# Substitutions at a nanobody interface

The target is the cytotoxic translational repressor of a toxin-antitoxin stability system from Enterobacterales.

Target sequence: MDYLEFIETTSFSKVRKELMEDDEFQELQNYLLKNHEKGDTLSHTGGCKKIRWNRQGMGKQGGVRVIYYVRLLSGRLYLLLVYPKNAKSDLTGKEKTILKSISQQFL

Starting nanobody, numbered sequentially rather than by an antibody scheme: QLQLVESGGGLVQAGGSMRLSCAASGFNEFHVYGWHRQAPGKQRELVAKIYLGRTYYDDSVKGRFTISRDNTKNTVYLQMNSLKVEDTAVYYCAAVKFTWLNLDRYWGQGTQVTVSS

Co-folded model of the target and the binder:
């Protein structure tokens, strides 16, 4: 079983503390440990991925989006952003450029 | 302008019930609503919050308090049942607006709840 070090940005930490309890966050981390490769790759972000996450039993209305970056060579998963699905529909080109700049700091 | 206005506080006997309301301008821009309370000499504490049908309650109020929202009235409620003297506090409505990198938190002015024995 592989282990990943989960690293939160300041933005991610501020938001996830409002959206989920510690046990829900642990469930998210466990999911990503097994399934990070299944996320949608976001074009023009330097390899950032997005998943849709629902706490078990909450249905689609309770969903959040998690944007993350995995660097397997260092064994690290960077948790970049989390937001409720109703807060943002899609990332703009400018926002994707910012994500690319952030992900490049982890190379 | 985003604003939160609480109402419904007052004096109630122990064992009684009370409902607090929080009307929000810009209701559709907020994603998380919560109630906090501050008793004399204590730090402000989270009592309950609601996000897209998900709720959280502090252990001291579970089973007694219910948070809900009414999107047609742009209002969040805290139904408080089986009130105890230790529930006496100023209750604050809070709301959170998410941006893609950050969040902004807004507070109401507070409403006093006093529970007498």
């Amino acid at each position: 079983m592989d282990y990943l070090e989960f690293i939160e940005t300041t933005s991610f930490s501020k938001v996830r503390k409002e959206l989920m309890e510690d046990d829900e966050f642990q469930e998210l981390q466990n999911y990503l440990l097994k399934n990070h490769e299944k996320g949608d790759t976001l074009s023009h972000t330097g390899g950032c991925k997005k998943i849709r996450w629902n706490r078990q039993g909450m249905g689609k209305q309770g969903g959040v989006r998690v944007i993350y970056y995995v660097r397997l060579l260092s064994g690290r998963l960077y948790l970049l952003l989390v937001y409720p699905k109703n807060a943002k529909s899609d990332l703009t080109g400018k926002e994707k450029t910012i994500l690319k700049s952030i992900s490049q700091q982890f190379l | 302008q985003l604003q939160l206005v609480e109402s419904g506080g007052g004096l109630v006997q122990a064992g009684g019930s009370m409902r607090l309301s929080c009307a929000a301008s810009g209701f559709n821009e907020f994603h998380v609503y919560g109630w906090h309370r501050q008793a004399p000499g204590k730090q402000r504490e989270l009592v309950a919050k609601i996000y897209l049908g998900r709720t959280y309650y502090d252990d001291s109020v579970k089973g007694r308090f219910t948070i809900s929202r009414d999107n047609t009235k742009n209002t969040v409620y805290l139904q408080m049942n089986s009130l105890k003297v230790e529930d006496t506090a100023v209750y604050y409505c809070a709301a959170v607006k998410f941006t893609w990198l950050n969040l902004d938190r807004y507070w109401g002015q507070g409403t006093q709840v006093t529970v007498s024995s």

All structures and outcomes here are computed predictions, not laboratory measurements.

## 1. Positions 49, 56, 98 and 101

The starting nanobody is the template, the design to beat. The candidate changes lysine 49 to arginine, tyrosine 56 to arginine, phenylalanine 98 to tyrosine and leucine 101 to tyrosine. In CDR2, Lys49 hydrogen-bonds to the backbone of target Lys17 and Glu18, and Tyr56 rests on target Glu21. In CDR3, Phe98 sits against target Val15, Glu18, Leu19 and Pro84, while Leu101 touches target Leu81 and makes a backbone hydrogen bond to target Ser11.

The combination is predicted to be deleterious. No reliable binding arrangement emerges, and the four effects cannot be separated.

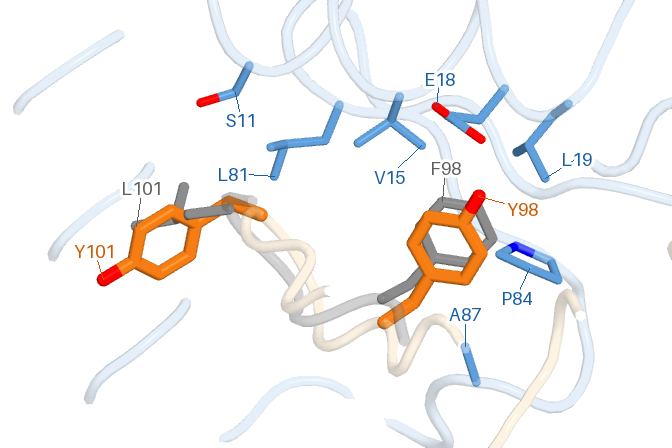
Phenylalanine 98 to tyrosine and leucine 101 to tyrosine near target Val15, Leu19 and Leu81, with old side chains gray, new ones orange and target residues blue. Throughout, dashed lines are the polar contacts of just the one model drawn; a bond that most other predictions lack is treated as absent in the text.

## 2. Positions 32, 54, 100 and 103

The substitutions are valine 32 to leucine, arginine 54 to serine, tryptophan 100 to valine and leucine 103 to tyrosine. Val32 grazes target Glu18 and Leu19, and Arg54 forms a salt bridge with target Glu24. Trp100 contacts target Leu81, Lys88, Glu95 and Ile98, while Leu103 lies along target Lys14, Val15 and Glu18.

The predicted effect is deleterious, and the placement is uncertain. Losing a charge pair and a large aromatic surface could both contribute.

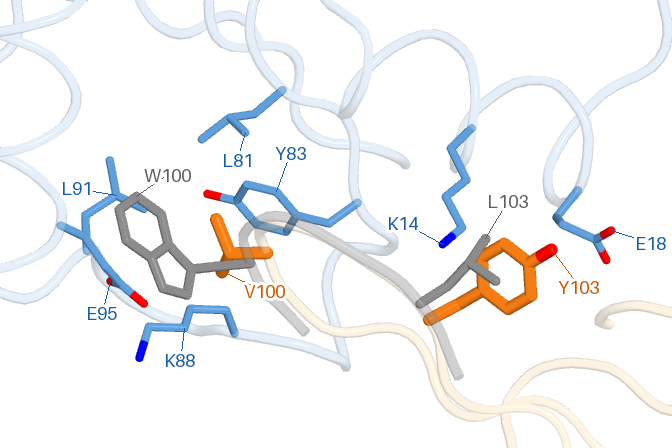
Tryptophan 100 to valine and leucine 103 to tyrosine near target Lys14, Glu18, Leu81 and Lys88.

## 3. Positions 100 to 103

This candidate changes tryptophan 100 to valine, leucine 101 to phenylalanine, asparagine 102 to glycine and leucine 103 to tyrosine. This CDR3 stretch spans target Leu81 and the neighbouring helices, with Asn102 hydrogen-bonding to target Lys14.

The set is predicted to be neutral, so the template stays. Val100 touches target Lys88, Leu91 and Glu95, and Phe101 reaches target Leu81, Glu95 and Ile98. Gly102 loses the hydrogen bond, while Tyr103 keeps leucine's partners. The ring at 101 may replace some of the packing that tryptophan supplies.

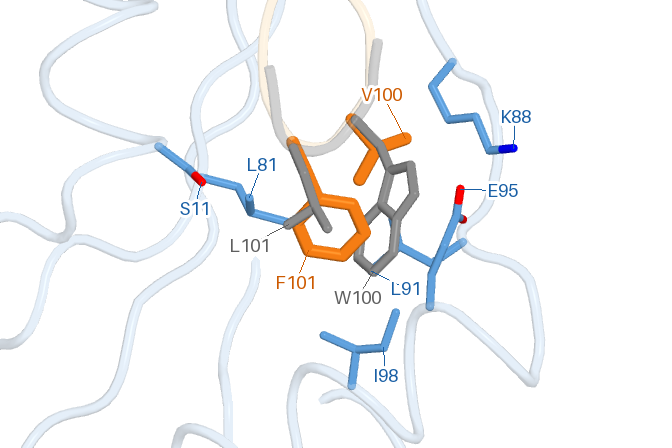
Tryptophan 100 to valine and leucine 101 to phenylalanine near target Leu81, Leu91, Glu95 and Ile98.

## 4. Position 98

Phenylalanine 98 to glutamate replaces the ring that meets target Val15, Glu18, Leu19 and Pro84.

This is predicted to be deleterious. No dependable complex is obtained, but a carboxylate probably suits this site poorly: it would shed water on a largely nonpolar patch, beside the like charge of target Glu18.

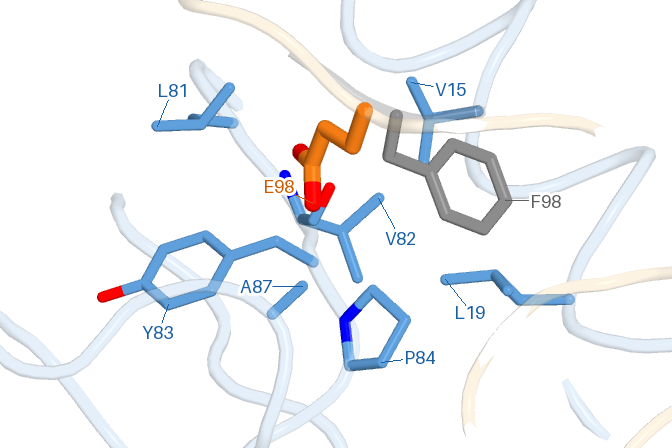
Phenylalanine 98 to glutamate near target Val15, Leu19 and Pro84.

## 5. Positions 51 and 101

Tyrosine 51 to phenylalanine accompanies leucine 101 to phenylalanine. Tyr51 leans on target Leu19, and Leu101 on target Leu81.

The prediction is deleterious, with the new contacts unresolved. Because Phe101 appears in the neutral candidate 3, suspicion falls on position 51, though this pair cannot establish that.

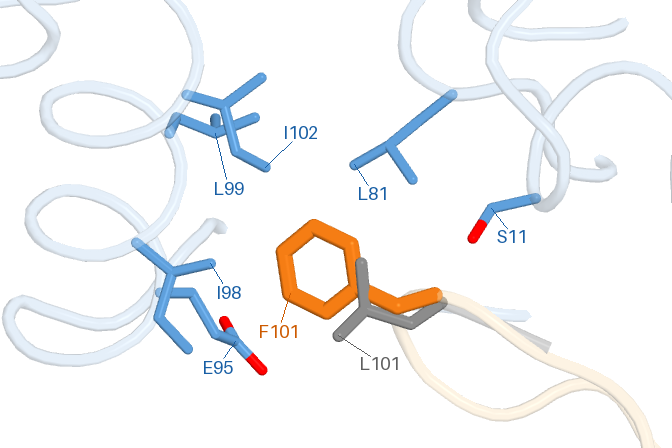
Leucine 101 to phenylalanine near target Leu81, Glu95 and Ile98.

## 6. Position 51

Tyrosine 51 to phenylalanine now stands alone, removing only the hydroxyl from the ring against target Leu19.

It is predicted to be deleterious and leaves the binder without a trustworthy placement. Packing on leucine does not explain this, and the hydroxyl presumably has a polar role.

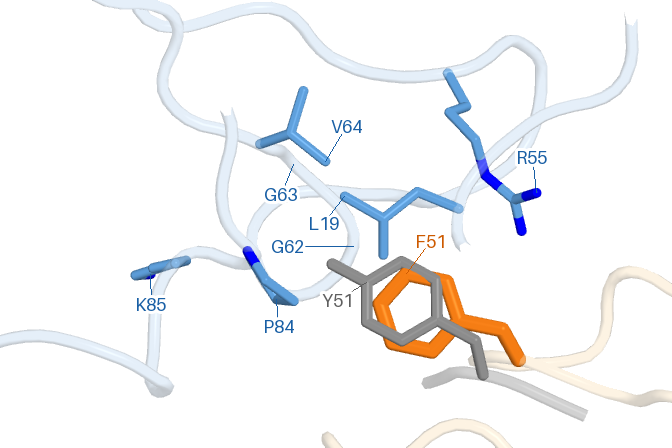
Tyrosine 51 to phenylalanine near target Leu19, Arg55 and Pro84.

## 7. Position 54

Arginine 54 to threonine replaces the CDR2 residue that pairs with target Glu24 and lies against target Met58.

A deleterious effect is predicted. The resulting geometry is uncertain, but short, uncharged threonine cannot form the salt bridge, which likely helps hold the template's orientation.

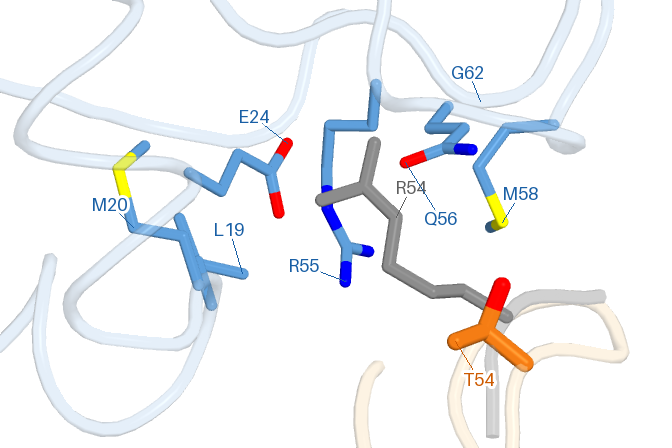
Arginine 54 to threonine near target Glu24, Gln56 and Met58.

## 8. Positions 54 and 96

Here arginine 54 to tryptophan joins valine 96 to aspartate. Arg54 engages target Glu24 and Met58, whereas Val96 only brushes target Glu18.

The pair is predicted to be neutral and is not kept. The binder docks differently, with Trp54 on target Val15, Glu18, Leu19 and Pro84, and Asp96 in a salt bridge with target Lys14. Another ring thus occupies the patch used by binder Phe98, suggesting that this surface welcomes aromatics. A similar outcome can conceal a different interface.

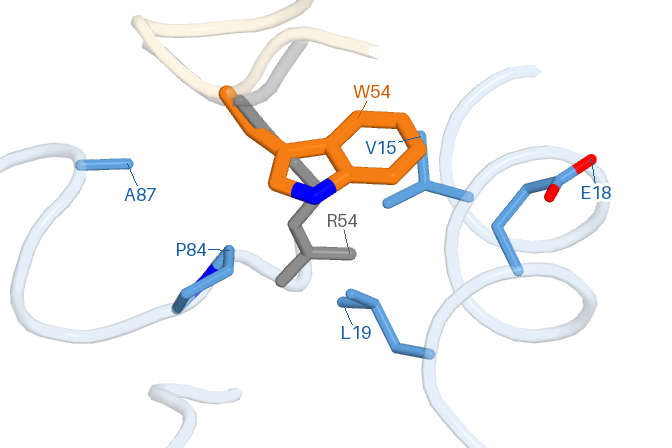
Arginine 54 to tryptophan near target Val15, Leu19 and Pro84, with the old binder laid onto the new pose.

## 9. Positions 52, 56, 102 and 105

The candidate combines leucine 52 to aspartate, tyrosine 56 to isoleucine, asparagine 102 to glycine and arginine 105 to lysine. Leu52 skims target Gln61, Gly62, Gly63 and Pro84. The other three contact target Glu21, Lys14 and Glu18, respectively.

Together they are predicted to be beneficial, and this becomes the template. Asp52 meets target Met58 and Gln61, Ile56 retains the contact with target Glu21, Gly102 lightly touches target Ser11 and Val15, and Lys105 preserves a salt bridge to target Glu18.

Elsewhere, binder His31 trades packing on target Pro84 and Ala87 for a hydrogen bond to target Asn86. Binder Lys49 gains a salt bridge to target Glu18, and binder Tyr51 reaches target Arg55. This resettling may explain the gain, but no single substitution can be credited.

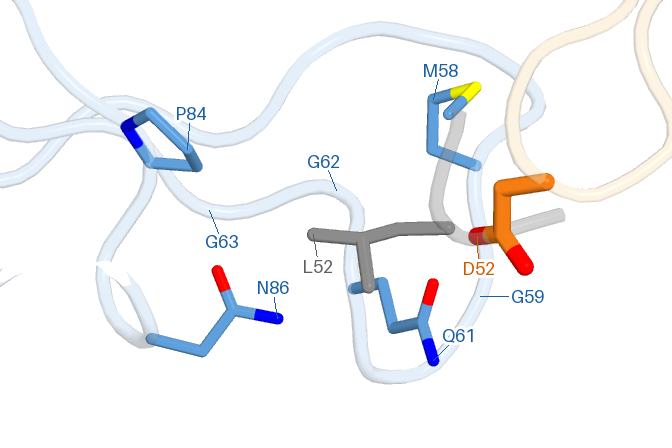
Leucine 52 to aspartate near target Met58, Gln61 and Pro84.

## 10. Positions 52 and 56

Aspartate 52 to leucine and isoleucine 56 to tyrosine restore two starting residues. Asp52 sits against target Met58 and Gln61, and Ile56 against target Glu21.

The predicted effect is beneficial, and both are carried forward. Leu52 keeps the same partners, perhaps suiting methionine better than a charge does, while Tyr56 makes no stable contact. The template now differs from the start only by Gly102 and Lys105, so that pair accounts for the net gain.

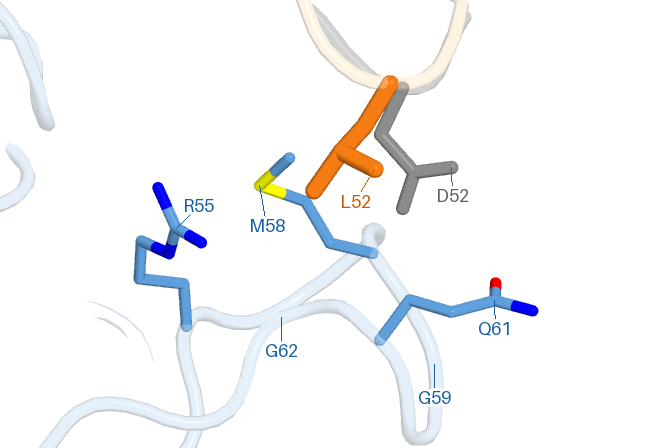
Aspartate 52 to leucine near target Met58 and Gln61.

## 11. Positions 100 and 103

Tryptophan 100 to valine is paired with leucine 103 to tyrosine. In this template, Trp100 nestles among target Leu81, Tyr83, Lys88, Leu91, Glu95, Ile98 and Leu99. Leu103 still contacts target Lys14, Val15 and Glu18.

The pair is predicted to be strongly deleterious, with no convincing docked structure. Valine probably leaves the tryptophan site underfilled. Candidate 3 tolerates both substitutions, but it also has Phe101 and comes from a different template.

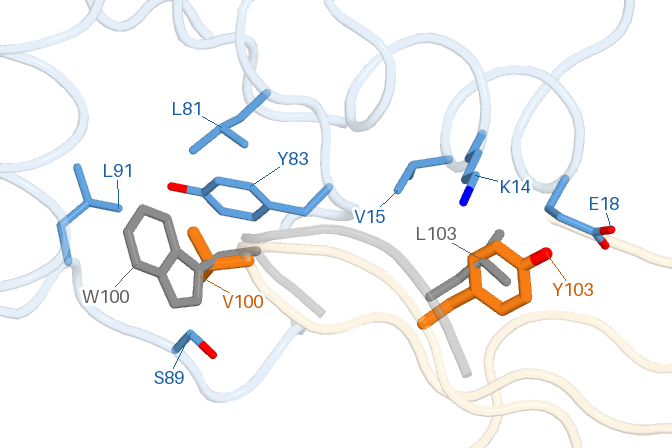
Tryptophan 100 to valine and leucine 103 to tyrosine near target Val15, Leu81, Tyr83 and Leu91.

## 12. Positions 52, 99, 100 and 102

The substitutions are leucine 52 to histidine, threonine 99 to valine, tryptophan 100 to arginine and glycine 102 to leucine. Leu52 touches target Met58 and Gln61, and Trp100 occupies the site around target Leu81. Thr99 grazes target Val82, Tyr83 and Ala87, as Gly102 does target Ser11 and Val15.

A strongly deleterious effect is predicted. Charge among nonpolar residues and crowding at position 102 are plausible causes, but no reliable structure distinguishes them.

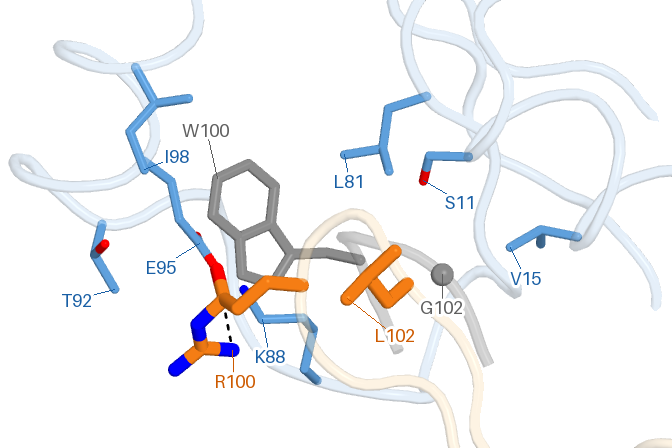
Tryptophan 100 to arginine and glycine 102 to leucine near target Ser11, Val15, Leu81 and Glu95.

## 13. Positions 51, 100, 101 and 105

This candidate changes tyrosine 51 to phenylalanine, tryptophan 100 to valine, leucine 101 to phenylalanine and lysine 105 to arginine. Tyr51 now hydrogen-bonds to target Arg55, Trp100 and Leu101 share target Leu81, and Lys105 pairs with target Glu18.

The set is predicted to be strongly deleterious, and its contacts cannot be assigned. Any compensation from Phe101 is insufficient here. The missing Tyr51 hydroxyl may contribute, consistent with candidate 6.

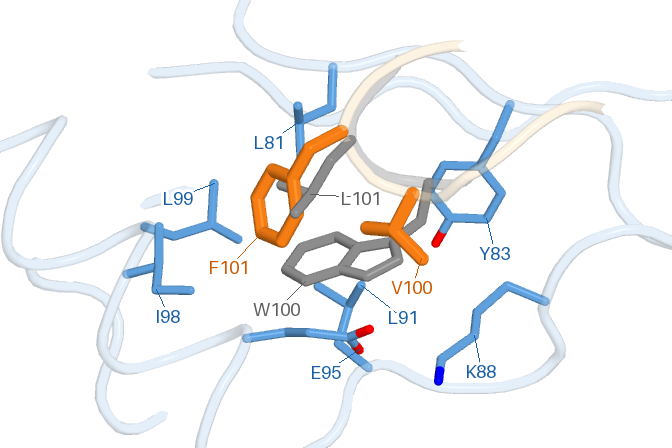
Tryptophan 100 to valine and leucine 101 to phenylalanine near target Leu81, Tyr83 and Ile98.

## 14. Position 100

Tryptophan 100 to glutamate alone replaces the indole whose neighbours include target Leu81, Tyr83, Leu91, Ile98 and Leu99.

The prediction is strongly deleterious, with no settled binding mode. Although target Lys88 offers a possible charge partner, glutamate likely sacrifices extensive hydrophobic packing and may be repelled by target Glu95.

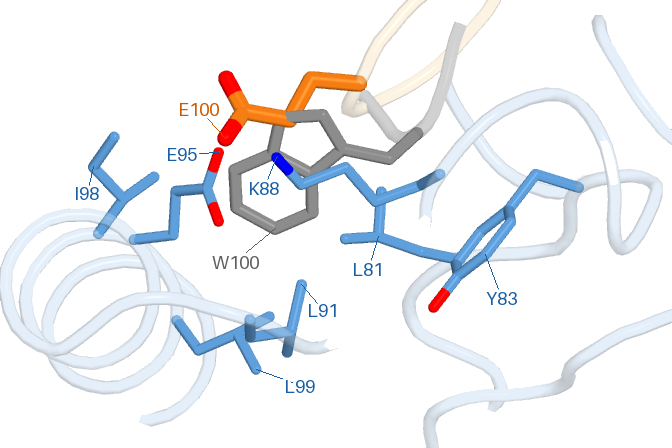
Tryptophan 100 to glutamate near target Leu81, Lys88 and Glu95, with the variant laid onto the template's pose.

## 15. Positions 31, 51, 54 and 100

The candidate carries histidine 31 to leucine, tyrosine 51 to aspartate, arginine 54 to tryptophan and tryptophan 100 to arginine. His31 and Tyr51 hydrogen-bond to target Asn86 and Arg55, respectively. Arg54 holds target Glu24 and the backbone of target Gln56, and Trp100 fills its hydrophobic site.

These are predicted to be strongly deleterious together. The binder cannot be placed with confidence, perhaps because all three CDRs lose contacts at once.

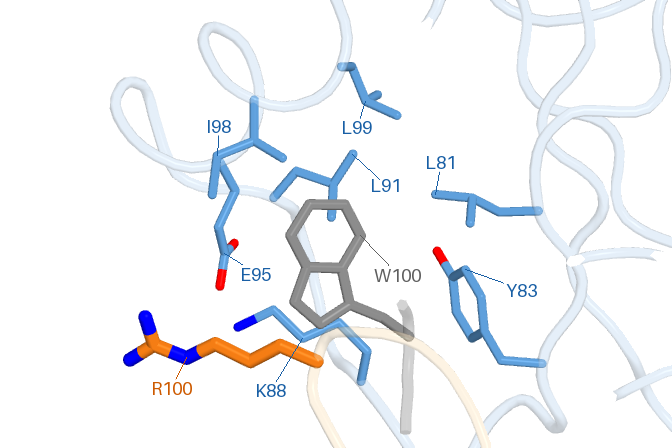
Tryptophan 100 to arginine near target Tyr83, Leu91 and Ile98, with the variant laid onto the template's pose.

## 16. Positions 31 and 51

Histidine 31 to asparagine comes with tyrosine 51 to isoleucine. His31 bonds to target Asn86, while Tyr51 contacts target Leu19 and Arg55.

The predicted effect is strongly deleterious, and the arrangement is unresolved. Asparagine can still hydrogen-bond, whereas isoleucine lacks both ring and hydroxyl, making position 51 the likelier, though unproven, cause.

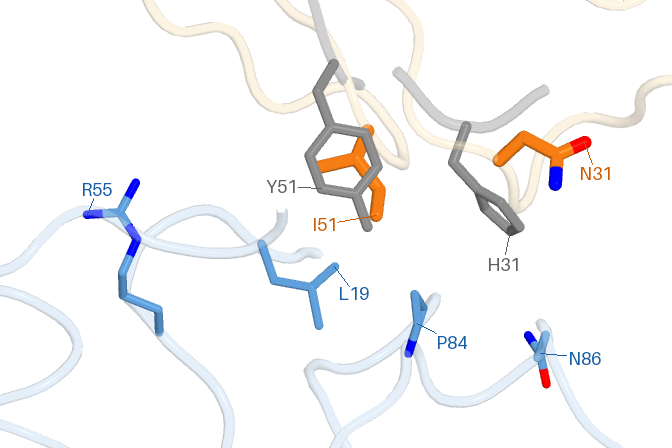
Tyrosine 51 to isoleucine and histidine 31 to asparagine near target Leu19, Arg55 and Asn86.

## 17. Positions 54 and 99

Arginine 54 to isoleucine accompanies threonine 99 to valine. Arg54 engages target Glu24, Gln56 and Met58, while Thr99 makes only glancing contacts.

This candidate is predicted to be strongly deleterious and yields no dependable pose. Losing arginine's salt bridge and hydrogen bond is a reasonable explanation, as candidate 7 suggests, although Val99 is never tested alone.

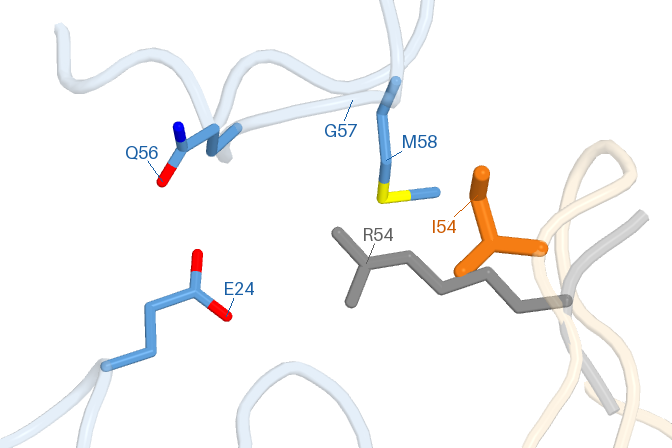
Arginine 54 to isoleucine near target Glu24, Gln56 and Met58.

## 18. Position 30

Phenylalanine 30 to histidine alters a CDR1 residue with no persistent target contact.

It is predicted to be strongly beneficial and is kept. His30 rests against target Asn86, while binder Lys105 loses its salt bridge to target Glu18. A smaller, polar ring may suit the asparagine better, but these contacts alone do not explain so large a gain.

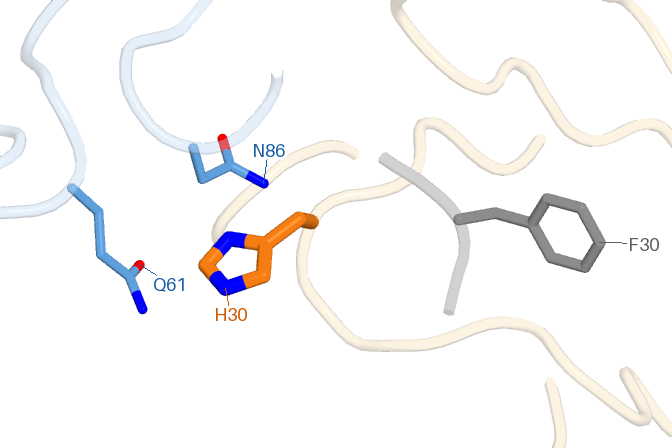
Phenylalanine 30 to histidine near target Gln61 and Asn86, with the old binder laid onto the new pose.

## What the predictions favor

Candidate 18 is the best design overall, differing from the start by His30, Gly102 and Lys105. It is predicted to be far better than the start, with moderate confidence in its interface.

Final sequence: QLQLVESGGGLVQAGGSMRLSCAASGFNEHHVYGWHRQAPGKQRELVAKIYLGRTYYDDSVKGRFTISRDNTKNTVYLQMNSLKVEDTAVYYCAAVKFTWLGLDKYWGQGTQVTVSS

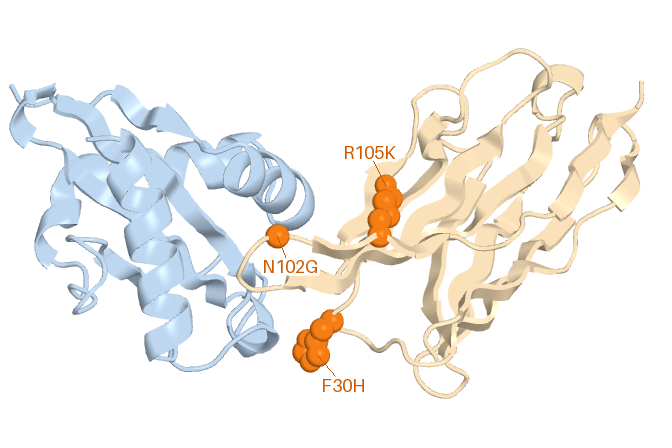
The final complex, with the target pale blue, the binder pale orange and side chains that differ from the start as orange spheres.

In CDR3, the predictions favor large hydrophobic side chains: Trp100 among target Leu81, Tyr83, Leu91 and Ile98, and Phe98 on target Val15, Leu19 and Pro84. Binder Leu101 and Leu103 extend this packing. Binder Gly102 and Lys105 are favored as a pair, with their separate contributions unknown.

In CDR2, they favor polar groups alongside packing: Tyr51 with its hydroxyl for target Arg55, and positively charged Arg54 for target Glu24. The best design also keeps Lys49 opposite target Glu18 and Leu52 against target Met58. In CDR1, histidine is preferred to phenylalanine at position 30, beside target Asn86.

The predictions argue against acidic residues at binder positions 98 and 100, removing the hydroxyl at 51, short uncharged residues at 54, and shrinking Trp100 without replacing its packing.